# Fitting a nanobody to an Ignicoccus thioredoxin domain

The target was a thioredoxin domain-containing protein from Ignicoccus: MITSYEEFEEKIKEGVSVVVFTAEWVPASKRLVEKLVEYLENFKVKVIEVDVAMAPRVMSEERVFIIPTVKVYLNGKVVITQEDTTGNVAVDAEHLRRALKEVMKRKGVPLR

The starting binder was a nanobody of 112 residues: EVQLVESGGGLVQAGGSLRLSCVASGITISNNEMAWYRQPPGNERDWVATIHGNIKTYADSVKGRFTVSRDNAKNTLYLQMNSLEPEDTATYYCWDRNNNIWGQGTLVTVSS

Structure prediction before any mutation:
Amino acid sequence: MITSYEEFEEKIKEGVSVVVFTAEWVPASKRLVEKLVEYLENFKVKVIEVDVAMAPRVMSEERVFIIPTVKVYLNGKVVITQEDTTGNVAVDAEHLRRALKEVMKRKGVPLR
Amino acid sequence: EVQLVESGGGLVQAGGSLRLSCVASGITISNNEMAWYRQPPGNERDWVATIHGNIKTYADSVKGRFTVSRDNAKNTLYLQMNSLEPEDTATYYCWDRNNNIWGQGTLVTVSS
Repeated sequence: MITSYEEFEEKIKEGVSVVVFTAEWVPASKRLVEKLVEYLENFKVKVIEVDVAMAPRVMSEERVFIIPTVKVYLNGKVVITQEDTTGNVAVDAEHLRRALKEVMKRKGVPLR
Repeated sequence: EVQLVESGGGLVQAGGSLRLSCVASGITISNNEMAWYRQPPGNERDWVATIHGNIKTYADSVKGRFTVSRDNAKNTLYLQMNSLEPEDTATYYCWDRNNNIWGQGTLVTVSS
């Protein structure tokens, strides 16, 4: 569980990181993590959960104001931000997966 | 007959704003996954933003400057573009993923 900004920076530093900002009072945000692990299992990506109650500095530094928020980082630099939920985490995860494929194709970054 | 028609493009100075519209006919877009793409001169189409239900997903290059939205009463998709930069110069297209329909595009030119 990430609790400091320094730990967060180290985890996203290299490769493709799919970071899900979650909270216990938003159960869909926790389910979205599980769905993304499932939907991205064949991709060379890290799925990382940041519980905003446990790591409030990460939430503030990354300017996250909506839960859930998903940010995708490429070598420590954010390349995608997905905010809120449709109410269906499977749909939310598919949206993220499509955006991930499109952006990484454009950047020439293989996902497998 | 399903048709998407973009409008609102034009010439604007750097730092300026434009609002693009994409009017749909022949379908109701309120429940569809809708996206904006742009094609800079001499380059391939590049993803900009997606909206589905309440979820909004942005490429980092536009996050914080562009806002995608939808007016269900007008069956219209919008892209509010603020703090425009010369790098935003492109033909902007809307896309309905559910029906796989593209608009004709609207040209945005941002001068320095």

The site of interest on the target comprised a strand from Val78 to Glu83, a loop from Asp84 to Thr86, and a helical face running from Val91 to Arg106. Residues are numbered sequentially along each chain, so the nanobody's numbers follow no antibody convention. All structures and binding effects described here were computed, and none was measured. Each round made substitutions in the current lead, the best design up to that point.

## The CDR2 and CDR3 loops

Round 1 changed threonine 57 to asparagine in the binder's CDR2, and predicted binding dropped. A small, branched hydroxyl side chain had given way to an amide. Neither the starting nanobody nor this variant could be placed reliably on the target, so there were no contacts to explain the difference.

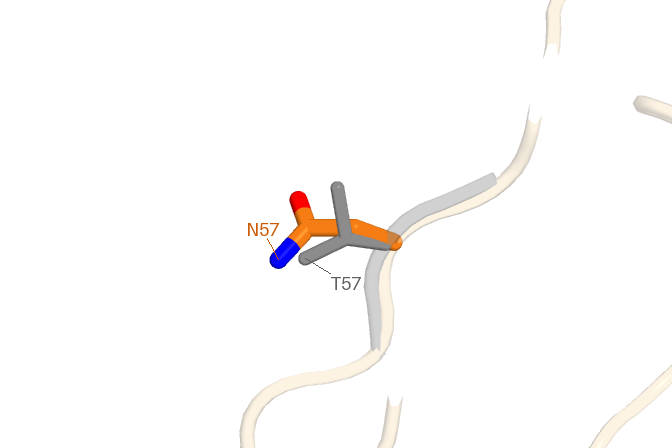
Threonine 57 to asparagine, with the old side chain gray and the new one orange; target residues are blue in close-ups, though none lies near enough to appear here. In every panel, a dashed line is a polar contact in that particular model; the discussion ignores those that don't recur across predictions.

In round 2, arginine 97 to tryptophan in CDR3 appeared detrimental to modelled binding. The substitution traded a positive charge for a large aromatic surface, but the nanobody still had no well-defined position.

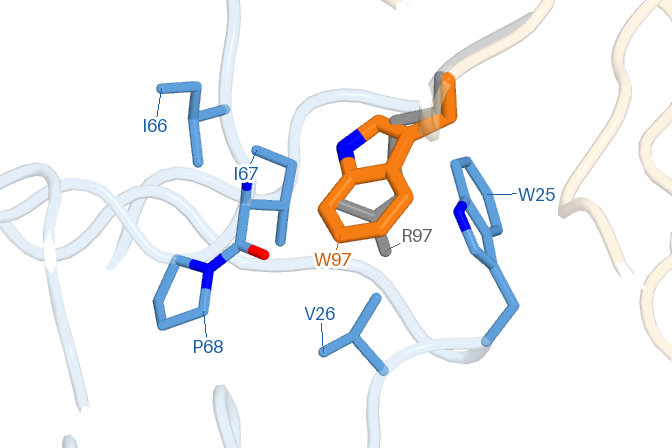
Arginine 97 to tryptophan, with the old binder overlaid on the new pose and the target's Trp25, Val26, Ile66, Ile67 and Pro68 drawn.

Round 3 paired lysine 56 to leucine with threonine 57 to alanine, and the prediction was a likely setback. Making these CDR2 neighbours less polar produced no dependable interface, and their effects could not be separated.

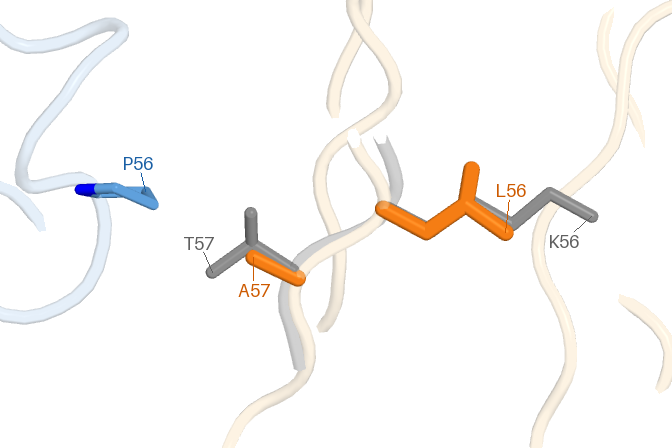
Lysine 56 to leucine and threonine 57 to alanine near the target's Pro56, with the old binder overlaid on the new pose.

In round 4, the computed affinity conferred by tyrosine 58 to aspartate and alanine 59 to glutamine trailed that of the current lead. The end of CDR2 lost a ring and gained an acid and an amide, while the binding geometry remained uncertain.

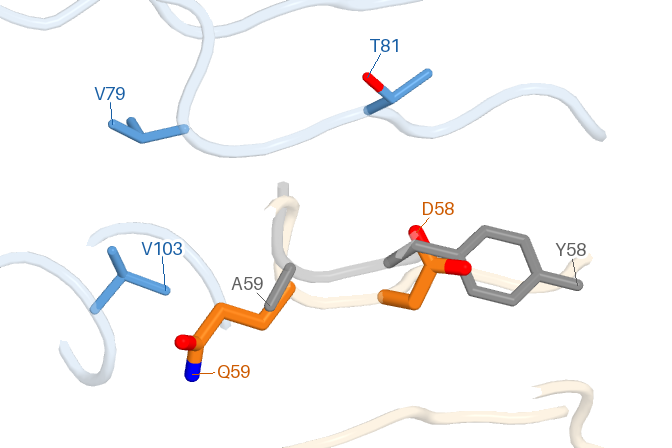
Tyrosine 58 to aspartate and alanine 59 to glutamine, with the target's Val79, Thr81 and Val103.

With isoleucine 51 to leucine in round 5, the binder was predicted to hold the target less tightly. This CDR2 substitution only moved a branch along a hydrophobic side chain, and no trustworthy complex showed why that mattered.

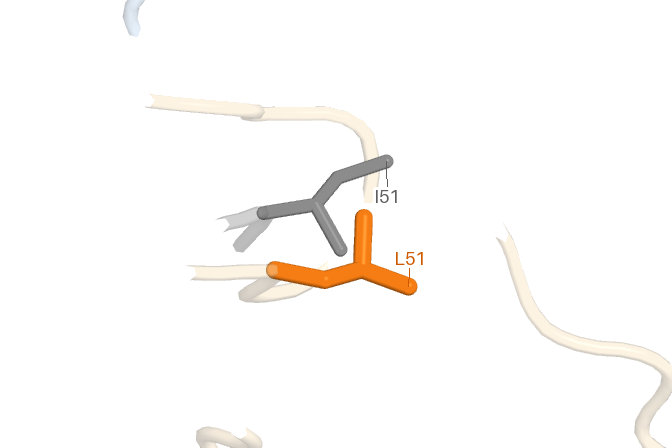
Isoleucine 51 to leucine, with no target residue close enough to draw.

Round 6 changed asparagine 54 to tyrosine, and modelled binding fell. An aromatic ring in the middle of CDR2 did not settle the nanobody onto the target, and the starting sequence remained the current lead.

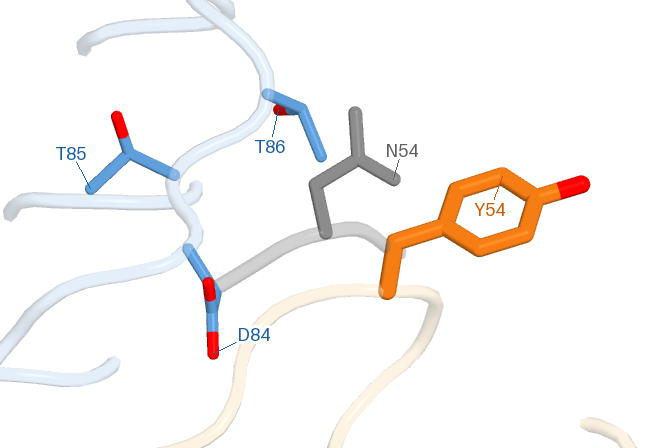
Asparagine 54 to tyrosine, with the target's Asp84, Thr85 and Thr86.

In round 7, isoleucine 55 to glutamate together with arginine 97 to isoleucine appeared harmful to predicted binding. Both substitutions, one in CDR2 and one in CDR3, made the net charge more negative, but without a credible placement the cause stayed open.

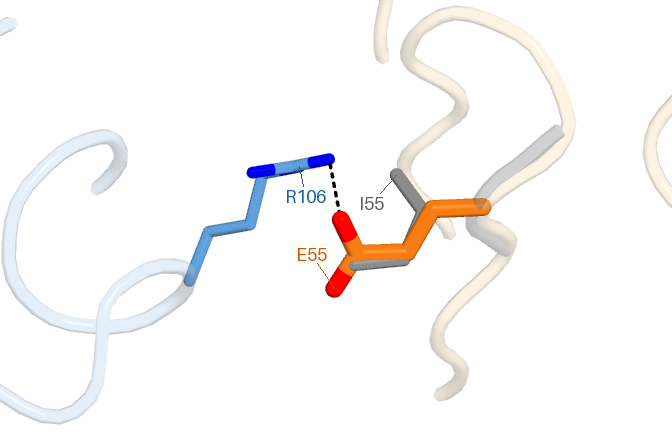
Isoleucine 55 to glutamate near the target's Arg106, with the old binder overlaid on the new pose.

Round 8 combined glycine 53 to lysine with threonine 57 to isoleucine, and by the calculations this was likely a large improvement. The nanobody now took up a well-defined position. Its Lys53 rested against the target's loop at Thr86, and its Ile57 lay against both Gln82 on the target's strand and His95 on the helix.

Isoleucine keeps threonine's branching but offers more nonpolar surface, which may have helped it bridge strand and helix. Replacing glycine may also have steadied CDR2. Neither substitution was tested alone, so the credit belonged to the pair, and both passed into the current lead.

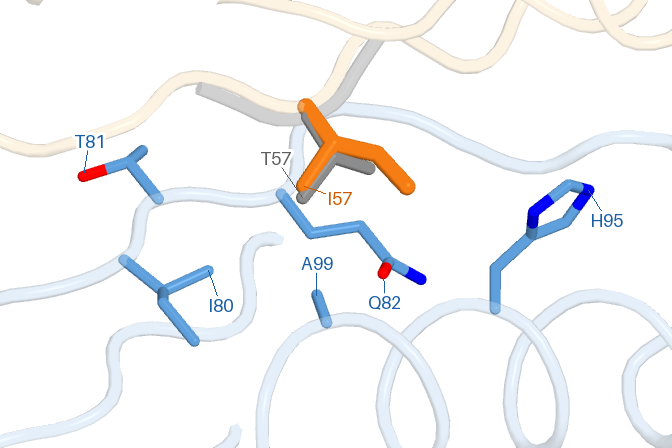
Threonine 57 to isoleucine, with the target's Ile80, Thr81, Gln82, His95 and Ala99.

## CDR2 against the target's loop and helix

In round 9, the predicted affinity conferred by threonine 50 to valine and lysine 53 to phenylalanine fell far short of the current lead's. The binder's Thr50 had only grazed the target's His95, while Lys53 had leaned on the target's Thr86. With both replaced by hydrophobic residues, the complex was no longer well defined. These polar surroundings may have suited the new side chains poorly, although either substitution could have been responsible.

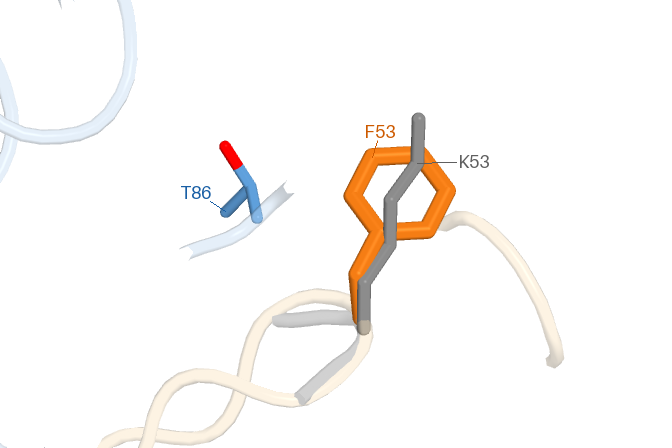
Lysine 53 to phenylalanine beside the target's Thr86, with the variant overlaid on the earlier pose.

With isoleucine 57 to glutamine in round 10, the modelled binder appeared to grip the target more tightly. Gln57 kept isoleucine's packing against the target's Gln82 and His95, and added hydrogen bonds to Gln82 and to the backbone of His95. Glutamine probably suited this spot because its methylene groups could pack while its amide reached polar partners. The shorter amide of asparagine had not helped in round 1, though that was in a different background. Gln57 was carried forward.

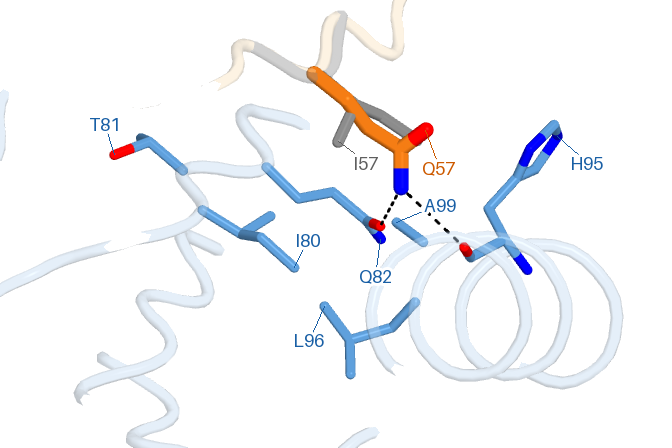
Isoleucine 57 to glutamine, with the target's Ile80, Thr81, Gln82, His95, Leu96 and Ala99.

Round 11 changed isoleucine 55 to leucine, and predicted binding rose sharply. The binder's Ile55 had nestled among the target's Gln82, Thr86, Asp92 and His95, where strand, loop and helix meet. Leu55 kept those neighbours, reached the target's Thr85 as well, and formed a backbone-to-backbone hydrogen bond with it.

The two side chains are isomers, so shape was the likely explanation. Moving the branch one carbon away from the main chain may have let the two backbones approach more favorably. Leu55 joined the current lead.

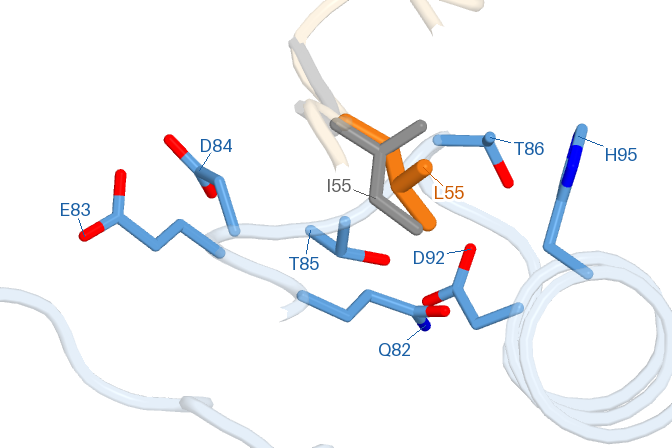
Isoleucine 55 to leucine, with the target's Gln82 through Thr86, Asp92 and His95.

In round 12, lysine 56 to arginine appeared inconsequential for computed binding. Both residues made the same main-chain hydrogen bond with the target's Glu83. Exchanging one long, positive side chain for another presumably left that pairing undisturbed, and the current lead kept Lys56.

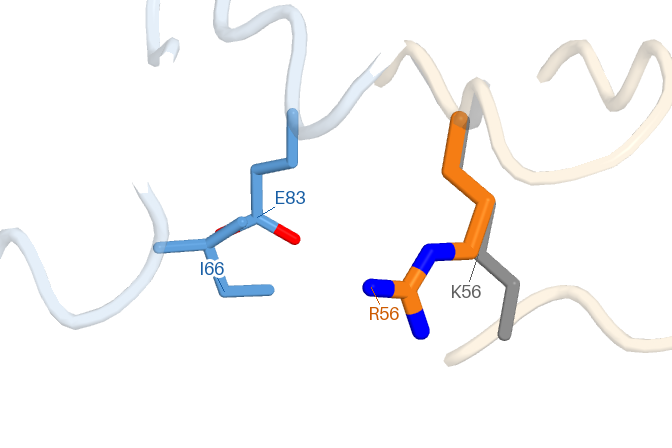
Lysine 56 to arginine, with the target's Ile66 and Glu83.

Round 13, leucine 55 to tyrosine, was predicted to be a major setback. Tyr55 touched the same target residues as leucine and even gained a hydrogen bond to the target's Gln82. However, the backbone bond to the target's Thr85 disappeared, and the binder's Gln57 lost its packing against the target's His95. The ring was probably too bulky to fit without disturbing its neighbours, so the new hydrogen bond came at a high price. Leu55 stayed.

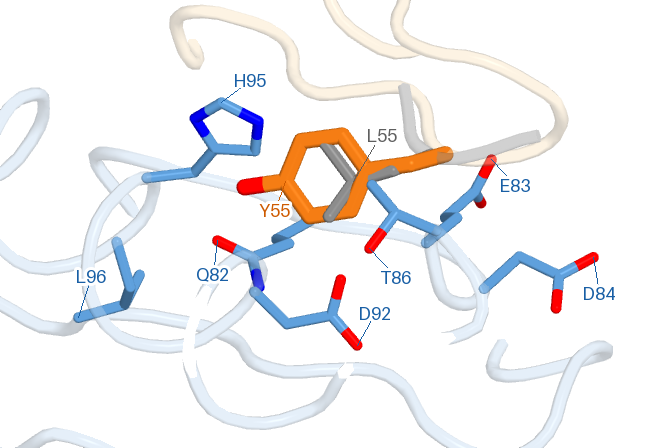
Leucine 55 to tyrosine, with target residues including Gln82, Thr86, Asp92 and His95.

In round 14, the modelled affinity conferred by asparagine 54 to isoleucine lagged far behind that of the current lead. The binder's Asn54 had rested against the target's Asp84, whereas the variant could not be positioned with any confidence. Asparagine readily adopts turn conformations that are awkward for isoleucine, and it is a more compatible neighbour for an acid. A preference for a small polar residue would also fit tyrosine's poor showing in round 6, although this remained an inference.

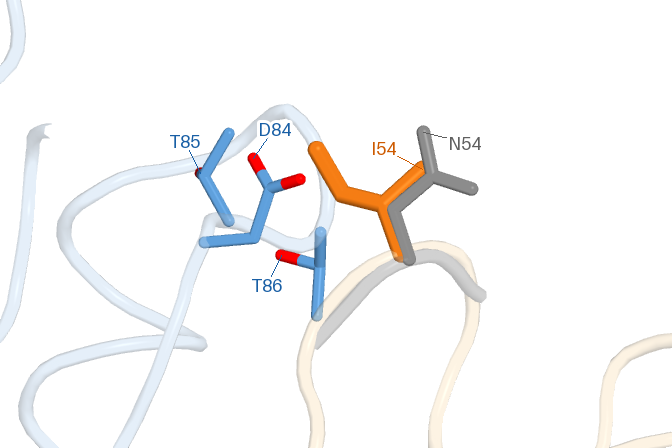
Asparagine 54 to isoleucine, overlaid on the earlier pose with the target's Asp84, Thr85 and Thr86.

## The strand pairing and the CDR3 contact

With lysine 56 to arginine and tyrosine 58 to glutamate in round 15, the binder was predicted to bind far less tightly. Its Lys56 and Tyr58 had paired, backbone to backbone, with the target's Glu83 and Thr81 respectively, and the variant had no reliable binding mode.

Arginine alone had been neutral, which pointed to Glu58, and an acid at this position had also been part of the losing pair in round 4. A backbone bond does not itself explain a side-chain preference, but the tyrosine may have helped hold this segment in shape.

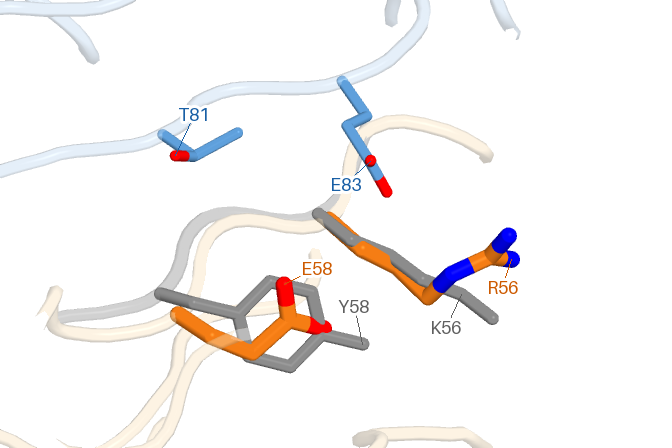
Lysine 56 to arginine and tyrosine 58 to glutamate, overlaid on the earlier pose with the target's Thr81 and Glu83.

Round 16 changed arginine 97 to proline in CDR3, and computed binding stayed about level. The binder's Arg97 had packed against the target's Arg98, bringing two positive charges together, whereas proline made no persistent contact. Lost packing may have offset relief from repulsion, or the contact may simply have mattered little. The current lead retained Arg97.

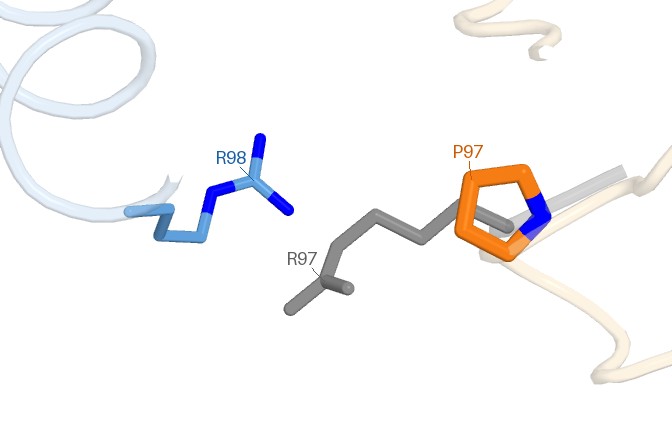
Arginine 97 to proline, with the target's Arg98.

In round 17, leucine 55 to asparagine with lysine 56 to isoleucine appeared severely detrimental to predicted binding. The original pair had supplied backbone bonds to the target's Thr85 and Glu83, along with leucine's packing between loop and helix. The variant found no settled position. Losing leucine's fit was a plausible cause, given how sensitive position 55 had been, but Ile56 could have contributed too.

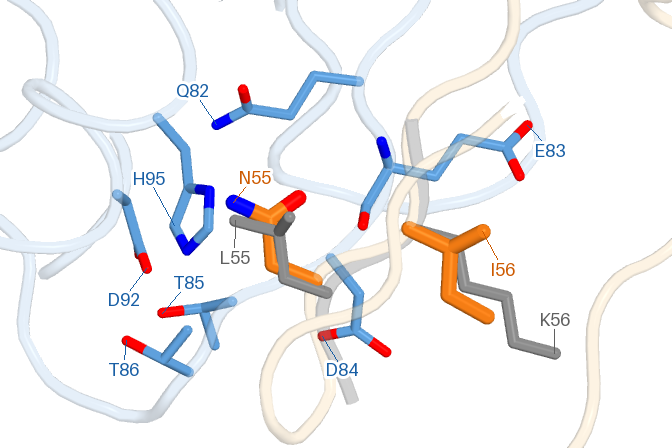
Leucine 55 to asparagine and lysine 56 to isoleucine, overlaid on the earlier pose with the target's Gln82 through Thr86, Asp92 and His95.

Round 18 combined lysine 56 to leucine with arginine 97 to glutamine, which the modelling marked as likely a large setback. The nanobody shifted on the target, and neither new residue kept a steady contact. Gone were the backbone bond to the target's Glu83, the contact with its Arg98, and a salt bridge from the binder's Glu44 to the target's Arg106. Since position 97 had tolerated proline, suspicion fell more on Leu56, although no variant isolated it.

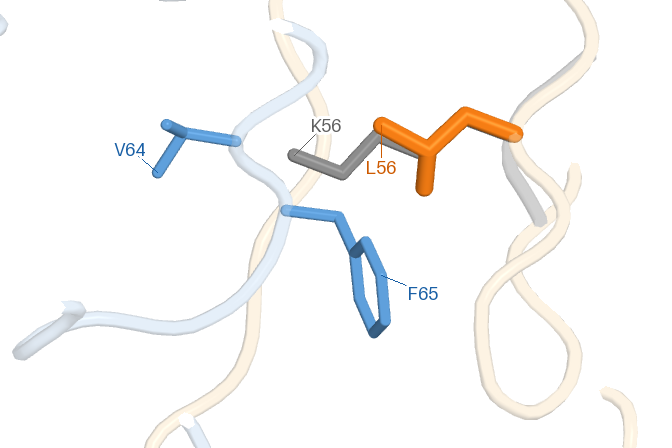
Lysine 56 to leucine near the target's Val64 and Phe65, with the old binder overlaid on the new pose.

## The interface as a whole

The best design was the one from round 11, carrying glycine 53 to lysine, isoleucine 55 to leucine and threonine 57 to glutamine. It had a confidently modelled interface and was predicted to bind far better than the starting nanobody.

Its sequence was: EVQLVESGGGLVQAGGSLRLSCVASGITISNNEMAWYRQPPGNERDWVATIHKNLKQYADSVKGRFTVSRDNAKNTLYLQMNSLEPEDTATYYCWDRNNNIWGQGTLVTVSS

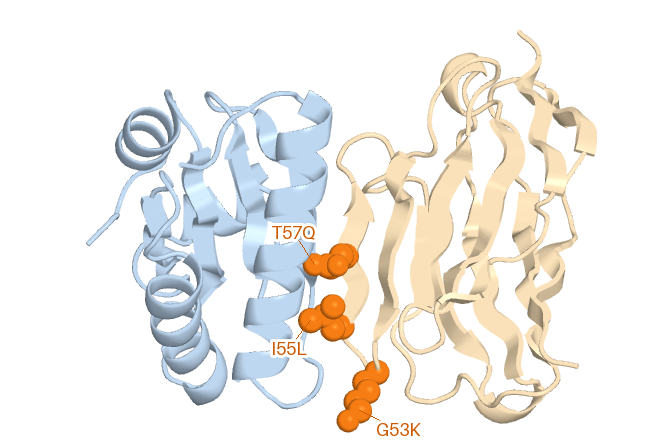
The final complex, with the target pale blue, the binder pale orange and the side chains that differ from the start shown as orange spheres.

CDR2 formed the centre of this interface, with considerable support from the framework. The binder's Asp60 extended the backbone pairing to the target's Val79, its Trp47 lay against the target's Ile80 and Val103, and its Tyr37 and His52 hydrogen-bonded to the target's Glu102 and His95, respectively. Salt bridges joined binder Glu33 to target Arg98, binder Glu44 and Asp46 to target Arg106, and binder Lys63 to target Glu83. None of these binder positions was varied, so their individual importance went untested.

For this target, the predictions favored a binder that ran its backbone along the strand and fitted modestly sized side chains between strand, loop and helix. The clearest preferences were leucine at binder position 55, for its shape, and glutamine at 57, for packing combined with hydrogen bonds to the target's Gln82 and His95. They also favored keeping asparagine at 54 and a long, positive side chain at 56, with less direct support for lysine at 53 and tyrosine at 58. Position 97 could give up its contact at little cost. The predictions argued against tyrosine at 55 and bulky or hydrophobic residues at 54 and, on the evidence of paired substitutions only, against branched hydrophobic residues at 56 and acids at 58.